Substitutions in a nanobody against a PfkB family carbohydrate kinase

Target, a PfkB family carbohydrate kinase from Bacillales: MTVIFDPNLRRKLWTEDKARRILTEQSGLADIVLPGVAEGEFLFGTSDIKEIGQSFLGLGANLAIVKLGAKGAHYFSGSENARVPGFKVERVIDPIGAGDAFAAGFITGLIENLPLKDAVVRANGFGAMVTLVKGDVEGLPERMELEQFIGQASFEDVQR

Starting nanobody binder, numbered sequentially along its chain: QVQLVESGGGLVQPGGSLRLSCAASGFTFGNGLYGWYRQAPGKQRELVARFIIGYGTDYADSVKGRFTISGDNAKNTVYLQMNSLKPEDTAVYYCNALAAITGDGYTIKEYWGQGTQVTVSS

Structure prediction before any mutation:
């Protein structure tokens, strides 16, 4: 079972000390972490993307994919790291759900056994696409469970 | 060159059914965001059904329980099954898709079909 954690800093819901403890613990338990730069800055005190990625690996993750918003993402593993360019969007209509769409794109890429870089390209694309439509992503169906991702269930469930 | 081509529209009596198809050439539906919109005379184009991979489907309230969006990746085609049709479903139905183009420049493009007419009338 692969554990994927997307830390999301919600300062208005948590004290800084509690948020730091929870995000650090959850990042150390995950196989794959999908942080933004803000979460890296909050946890590690740096905006250097390489330092952020390496710090998440130091917490125990096997793969850290640092989301860079419009600039794409930068992934870090024990064997490689690379910057993956973001997709150009003329105007963001609704930024809500971009992070969740990124995660969905990445997970589907892993299910399809895409090379890591290609899975991140898809994730960037889905994140960008969702910003171009009006919608309440919070009203969407439950996200695909990770156990289905590891191959115990069919992805075809989303088609009727 | 990307094209979306709708088919399956027509004239049907209230309570009837139609299945719309949207075939793509020049790109692949299977990993993205696609849907069906409709526009009745004198009205704004409105969302009917939308698929977002990893999340599932989103339907307009007026069609929930009657319409079903689906896809067939092998045929590179998406469908809209329309059951229990009503006169207010009369409209031109459009296929829509977003595609991530990874060539030089990394861009998102939106594509529309030319539409297929659905008329529900006694």
């Amino acid at each position: 079972m692969t554990v994927i954690f997307d830390p999301n800093l919600r300062r208005k819901l948590w004290t800084e000390d509690k948020a730091r403890r929870i995000l650090t613990e959850q990042s150390g338990l995950a196989d794959i972490v999908l942080p933004g730069v803000a979460e890296g800055e909050f946890l590690f005190g740096t905006s250097d993307i390489k330092e952020i990625g390496q710090s998440f690996l130091g917490l125990g993750a096997n793969l850290a994919i640092v989301k860079l918003g419009a600039k794409g993402a930068h992934y870090f593993s024990g064997s490689e790291n690379a910057r993956v360019p973001g997709f150009k969007v003329e105007r963001v209509i609704d930024p809500i759900g971009a992070g969740d769409a990124f995660a969905a794109g990445f997970i589907t890429g892993l299910i399809e056994n895409l090379p890591l870089k290609d899975a991140v390209v898809r994730a960037n694309g889905f994140g960008a696409m969702v910003t171009l439509v009006k919608g309440d992503v919070e009203g969407l169906p439950e996200r695909m469970e990770l156990e289905q991702f590891i191959g115990q269930a069919s992805f075809e469930d989303v088609q009727r | 060159q990307v094209q979306l081509v709708e088919s399956g529209g027509g004239l049907v009596q209230p309570g009837g059914s139609l299945r719309l198809s949207c075939a793509a050439s020049g790109f692949t539906f299977g990993n993205g965001l696609y849907g069906w919109y409709r526009q009745a005379p004198g009205k704004q184009r409105e969302l009917v059904a939308r698929f977002i991979i990893g999340y599932g489907t989103d339907y307009a309230d007026s069609v929930k329980g009657r319409f079903t969006i689906s896809g067939d990746n092998a045929k590179n085609t998406v469908y809209l099954q329309m059951n229990s049709l009503k006169p207010e479903d009369t409209a031109v139905y459009y296929c829509n898709a977003l595609a991530a183009i990874t060539g030089d420049g990394y861009t998102i493009k939106e594509y529309w079909g030319q539409g297929t007419q659905v008329t529900v009338s006694s």

All structures here are computed rather than measured, so read every effect on binding as a prediction.

1. What happens when the binder takes G to D at position 32 and Y to E at position 55? Prediction: The variant falls far behind the starting design, which remains the baseline. In CDR1, G32 only grazes target F126, while Y55 in CDR2 rests against target D100, L140 and R143. The variant has no reliable placement. Glutamate may be repelled by target D100, but either substitution could be responsible.

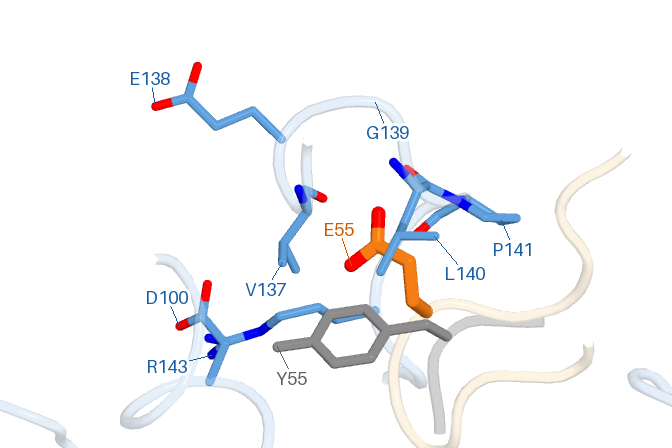
Y to E at position 55, overlaid on the baseline pose, with the old side chain gray, the new one orange and target residues, including D100, L140 and R143, blue. In every panel, a dashed line is a polar contact in that particular model; only those that persist from model to model count as bonds in the text.

2. How does T to R at position 102, in CDR3, fare? Prediction: It underperforms heavily in silico. Binder T102 lies against target F87, and with arginine no dependable complex emerges. A long, charged side chain probably suits this aromatic contact less than compact threonine does.

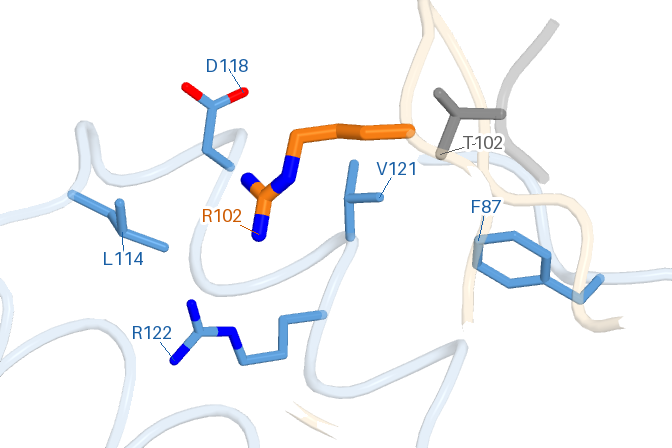
T to R at position 102, overlaid on the baseline pose near target F87, V121 and R122.

3. What follows from L to P at position 33 with T to N at position 107? Prediction: The pair comes out far behind. Binder L33 in CDR1 meets target V133, and T107 in CDR3 brushes target F87 and K88. The variant's position is uncertain. Proline could distort CDR1, though its effect cannot be separated from asparagine's.

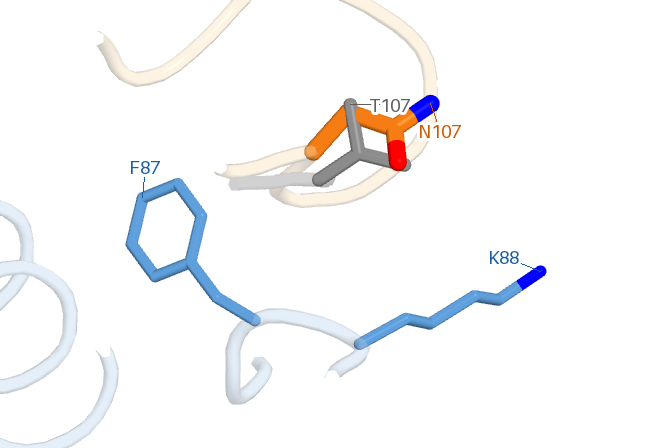
T to N at position 107, overlaid on the baseline pose beside target F87 and K88.

4. What does L to Y at position 33 do? Prediction: It underperforms the baseline in silico. Leucine makes a nonpolar contact with target V133, whereas the tyrosine variant cannot be placed with confidence. The larger, stiffer ring may fit that space poorly.

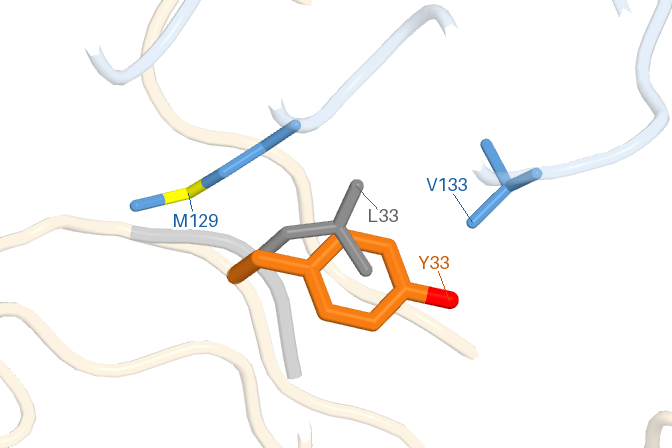
L to Y at position 33, overlaid on the baseline pose near target M129 and V133.

5. How do F to L at position 51 and D to H at position 58 affect the design? Prediction: Together they come out far ahead, and both enter the baseline. Neither original CDR2 residue touches the target consistently; L51 still does not, and H58 just reaches target D136. The binder shifts, however: its G30 backbone hydrogen-bonds to target R122, its R50 meets target V133, and its I52 replaces I53 against target F126. Removing a negative charge near target D136 may help, or leucine may reshape the loop, but neither is tested alone.

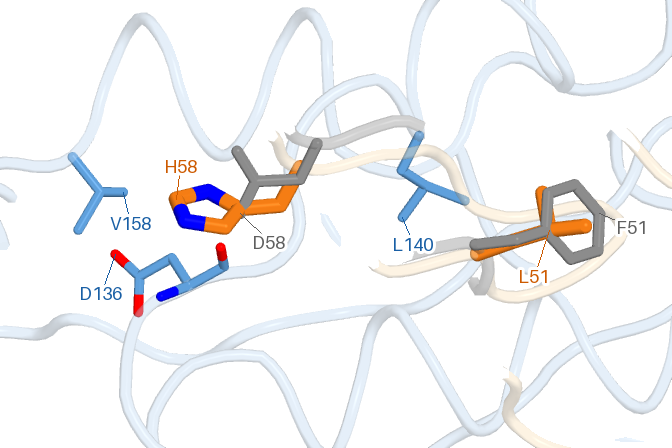
D to H at position 58 and F to L at position 51, with target D136, L140 and V158.

6. What about L to A at position 98 with T to N at position 102? Prediction: This step trails the new baseline by a wide margin. In the baseline, these CDR3 residues contact target M129 and F87, respectively; the variant has no trustworthy pose. Alanine is shorter than leucine and asparagine lacks threonine's methyl group, so either could weaken nonpolar packing.

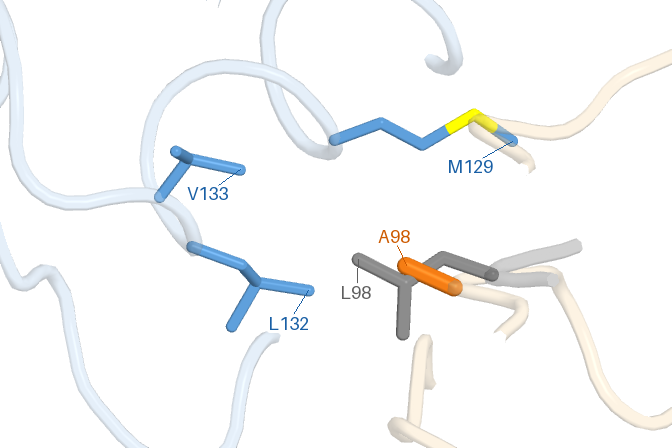
L to A at position 98, with target M129, L132 and V133.

7. What is the effect of Y to F at position 106? Prediction: Phenylalanine underperforms in silico. This CDR3 residue keeps its contacts with target P85 and F87 and its backbone hydrogen bond with target K88, and even adds target V121. The contacts do not explain why losing the hydroxyl hurts.

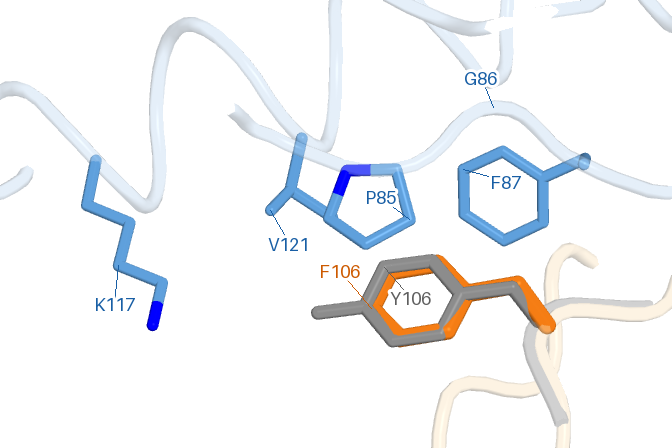
Y to F at position 106, with target P85, F87 and V121.

8. How does the binder respond to Y to A at position 55 and L to I at position 98? Prediction: It ends up far behind. Baseline Y55 covers target D100, A101 and A104, and L98 meets target M129, but the variant finds no convincing placement. Loss of the ring, isoleucine's branching near the backbone, or both may spoil the fit.

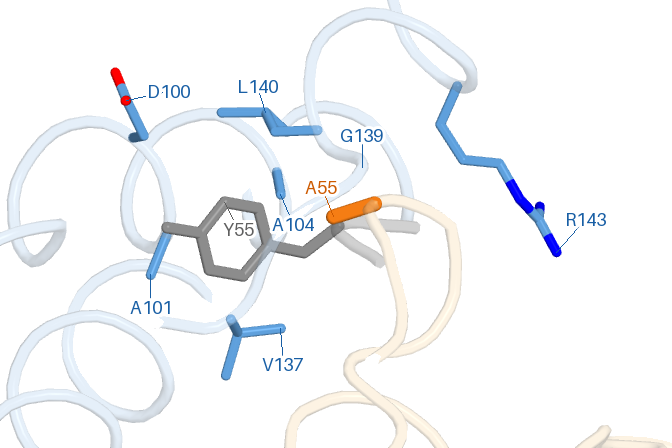
Y to A at position 55, overlaid on the baseline pose near target D100, A101 and A104.

9. What comes of Y to L at position 55 with T to I at position 107? Prediction: The combination greatly underperforms in silico. L55 keeps target A104 but trades D100 and A101 for T108 and L140, while position 107 stays peripheral. Binder Y106 gains target V121, yet hydrogen bonds from binder G30 to target R122 and framework N73 to target E112 disappear. These losses may outweigh the new packing.

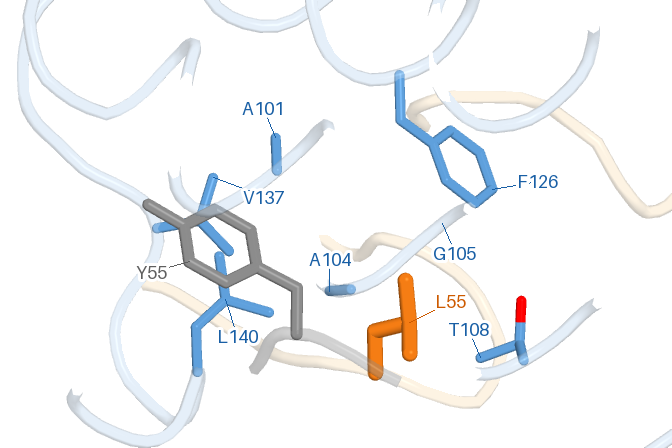
Y to L at position 55, with target A104, T108 and L140.

10. Where do G to A at position 54 and T to R at position 107 leave the design? Prediction: It comes out behind the baseline. A54 in CDR2 skims target A104 and T108, as glycine does, and now L146 too. R107, like threonine, only grazes target F87. Such faint contacts offer no clear cause.

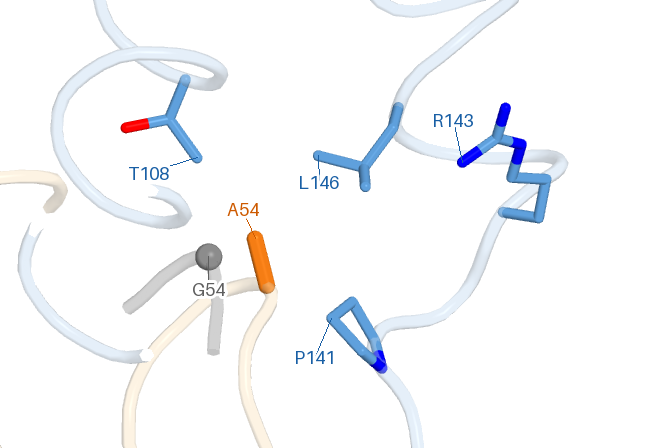
G to A at position 54, with target T108 and L146.

11. What does A to L at position 100 change? Prediction: Leucine outperforms alanine in silico and joins the baseline. This CDR3 side chain keeps target F87 and extends to G125 and M129 on a target helix, while binder Y106 picks up target V121. Leucine plausibly fills space that glycine's lack of a side chain leaves on the helix surface.

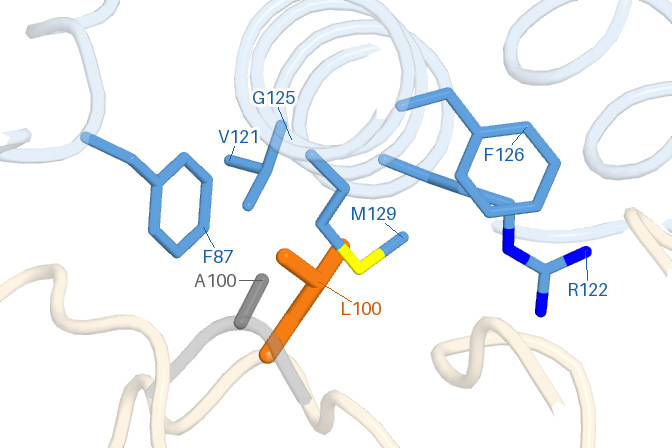
A to L at position 100, with target F87, G125 and M129.

12. How do G to W at position 30 and T to N at position 57 perform? Prediction: They come out behind. In CDR1, W30 lies against target E112 and R122, replacing glycine's backbone hydrogen bond to R122; binder N31 also loses its bond to that arginine. Position 57 in CDR2 retains its backbone bond with target E138. The added bulk may not repay the lost polar contacts.

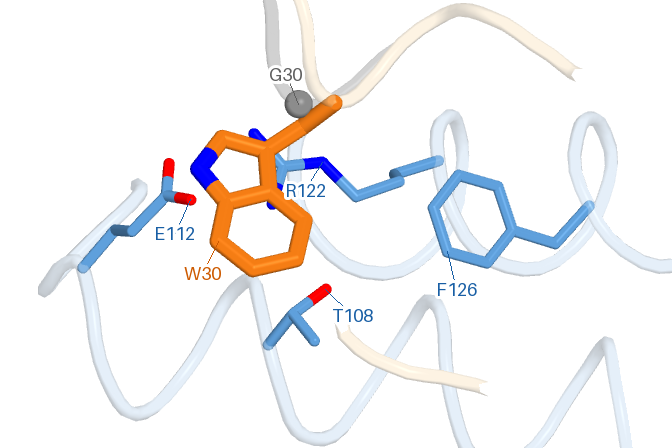
G to W at position 30, with target E112 and R122.

13. What results from N to R at position 31? Prediction: Arginine underperforms by a large margin in silico. A CDR1 hydrogen bond to target R122 gives way to neighboring positive charges, and the bonds from binder G30 and N73 vanish too. Binder L33, Y55 and L98 gain contacts with target V133, V137 and L132, respectively, but repulsion and the lost bonds probably dominate.

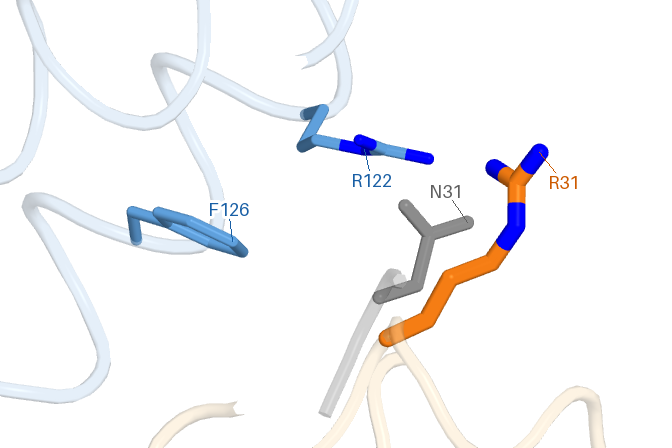
N to R at position 31, with target R122 and F126.

14. How does Y to G at position 55 compare? Prediction: It lands far behind. Tyrosine sits against target D100, A104 and V137, and with glycine the binder has no reliable pose. Removing the side chain likely sacrifices important packing and may also loosen CDR2.

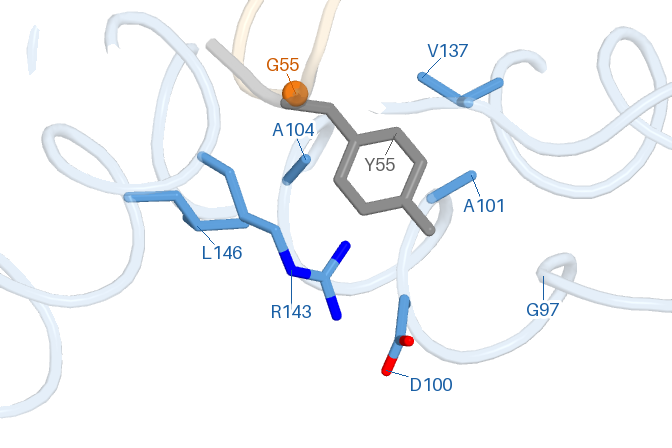
Y to G at position 55, overlaid on the baseline pose near target D100, A104 and V137.

15. What happens with Y to V at position 55 and L to M at position 100? Prediction: The variant comes out about level, and the baseline stands. In a shifted pose, V55 meets target A104 and F149, while M100 adds target R122 and F126 to leucine's contacts. Binder T57, H58 and N73 lose hydrogen bonds to the target. Methionine's wider reach may offset these losses, and tyrosine appears replaceable in this setting.

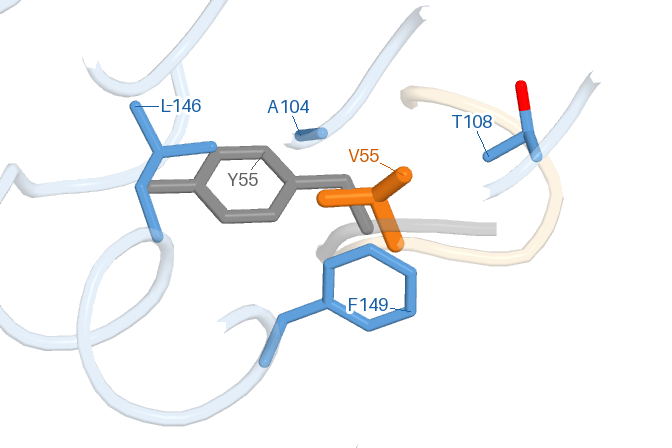
Y to V at position 55, with the baseline binder overlaid on the new pose near target A104 and F149.

16. What do I to L at position 52 and G to E at position 105 bring? Prediction: The pair comes out ahead and is carried forward. In CDR2, L52 keeps target F126 and gives up V137; position 105 in CDR3 has no persistent target contact before or after. The contacts reveal neither why the design improves nor which substitution matters.

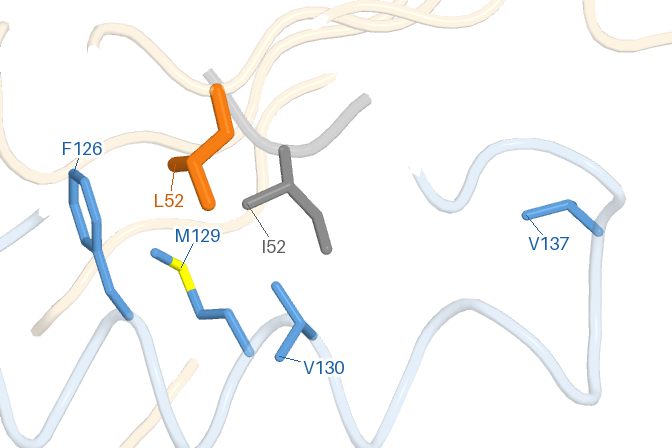
I to L at position 52, with target F126 and V137.

17. How do R to K at position 50 and Y to R at position 106 fare? Prediction: They underperform in silico. K50 in CDR2 holds target V133 but loses V137. R106 loses target P85 while keeping F87, V121 and the backbone bond with K88. Elsewhere, binder Y55 trades target V130 for R143, and binder T57 and L100 gain target E142 and R122, respectively. Reduced packing at either substituted site could explain the decline.

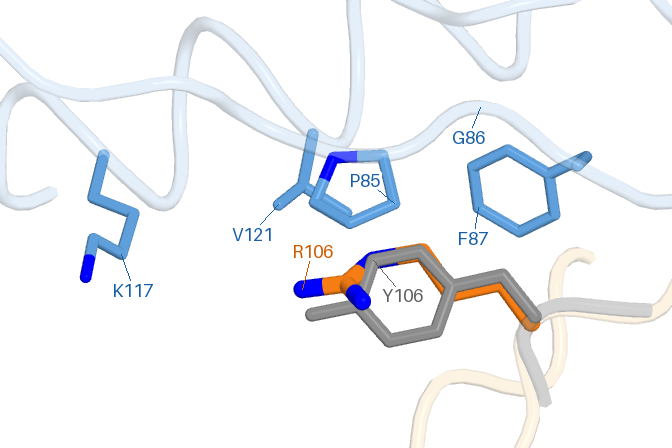
Y to R at position 106, with target P85, F87 and V121.

The best design comes from step 16 and is far ahead of the start in the prediction, with a confidently modeled interface. It carries F to L at position 51, I to L at position 52, D to H at position 58, A to L at position 100 and G to E at position 105.

Final binder: QVQLVESGGGLVQPGGSLRLSCAASGFTFGNGLYGWYRQAPGKQRELVARLLIGYGTHYADSVKGRFTISGDNAKNTVYLQMNSLKPEDTAVYYCNALALITGDEYTIKEYWGQGTQVTVSS

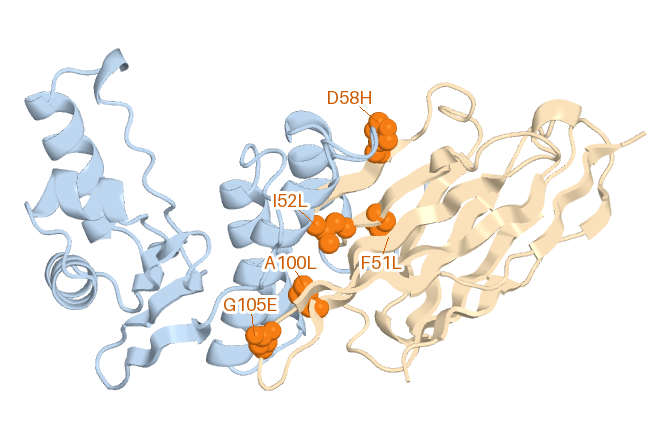
The final complex, with the target pale blue, the binder pale orange and side chains that differ from the start as orange spheres.

Against this target, the predictions favor a CDR3 that gathers nonpolar surface around target F87. Binder L100 and I108 bridge that ring and target M129, compact T102 adjoins it, and Y106 spans target P85, F87 and V121 while bonding to the backbone of K88. Leucine at position 100 is the only improvement isolated by a single substitution, and tyrosine is preferred to phenylalanine at 106.

In CDR2, the models favor R50 against target V133 and V137, an aliphatic residue at 52 against target F126, and Y55 against target D100, A101, A104 and V130. Valine at 55 keeps pace when paired with methionine at 100. The predicted benefits of L51 with H58, and L52 with E105, are known only as pairs. Elsewhere, small G30 and neutral N31 hydrogen-bond to target R122, L33 rests on target M129, and framework N73 bonds to target E112.

The predictions argue against positive charge at binder position 31, arginine at 102, tyrosine at 33 and removing the side chain at 55. They also suggest caution with bulk at 30, where extra packing comes with lost hydrogen bonds to target R122.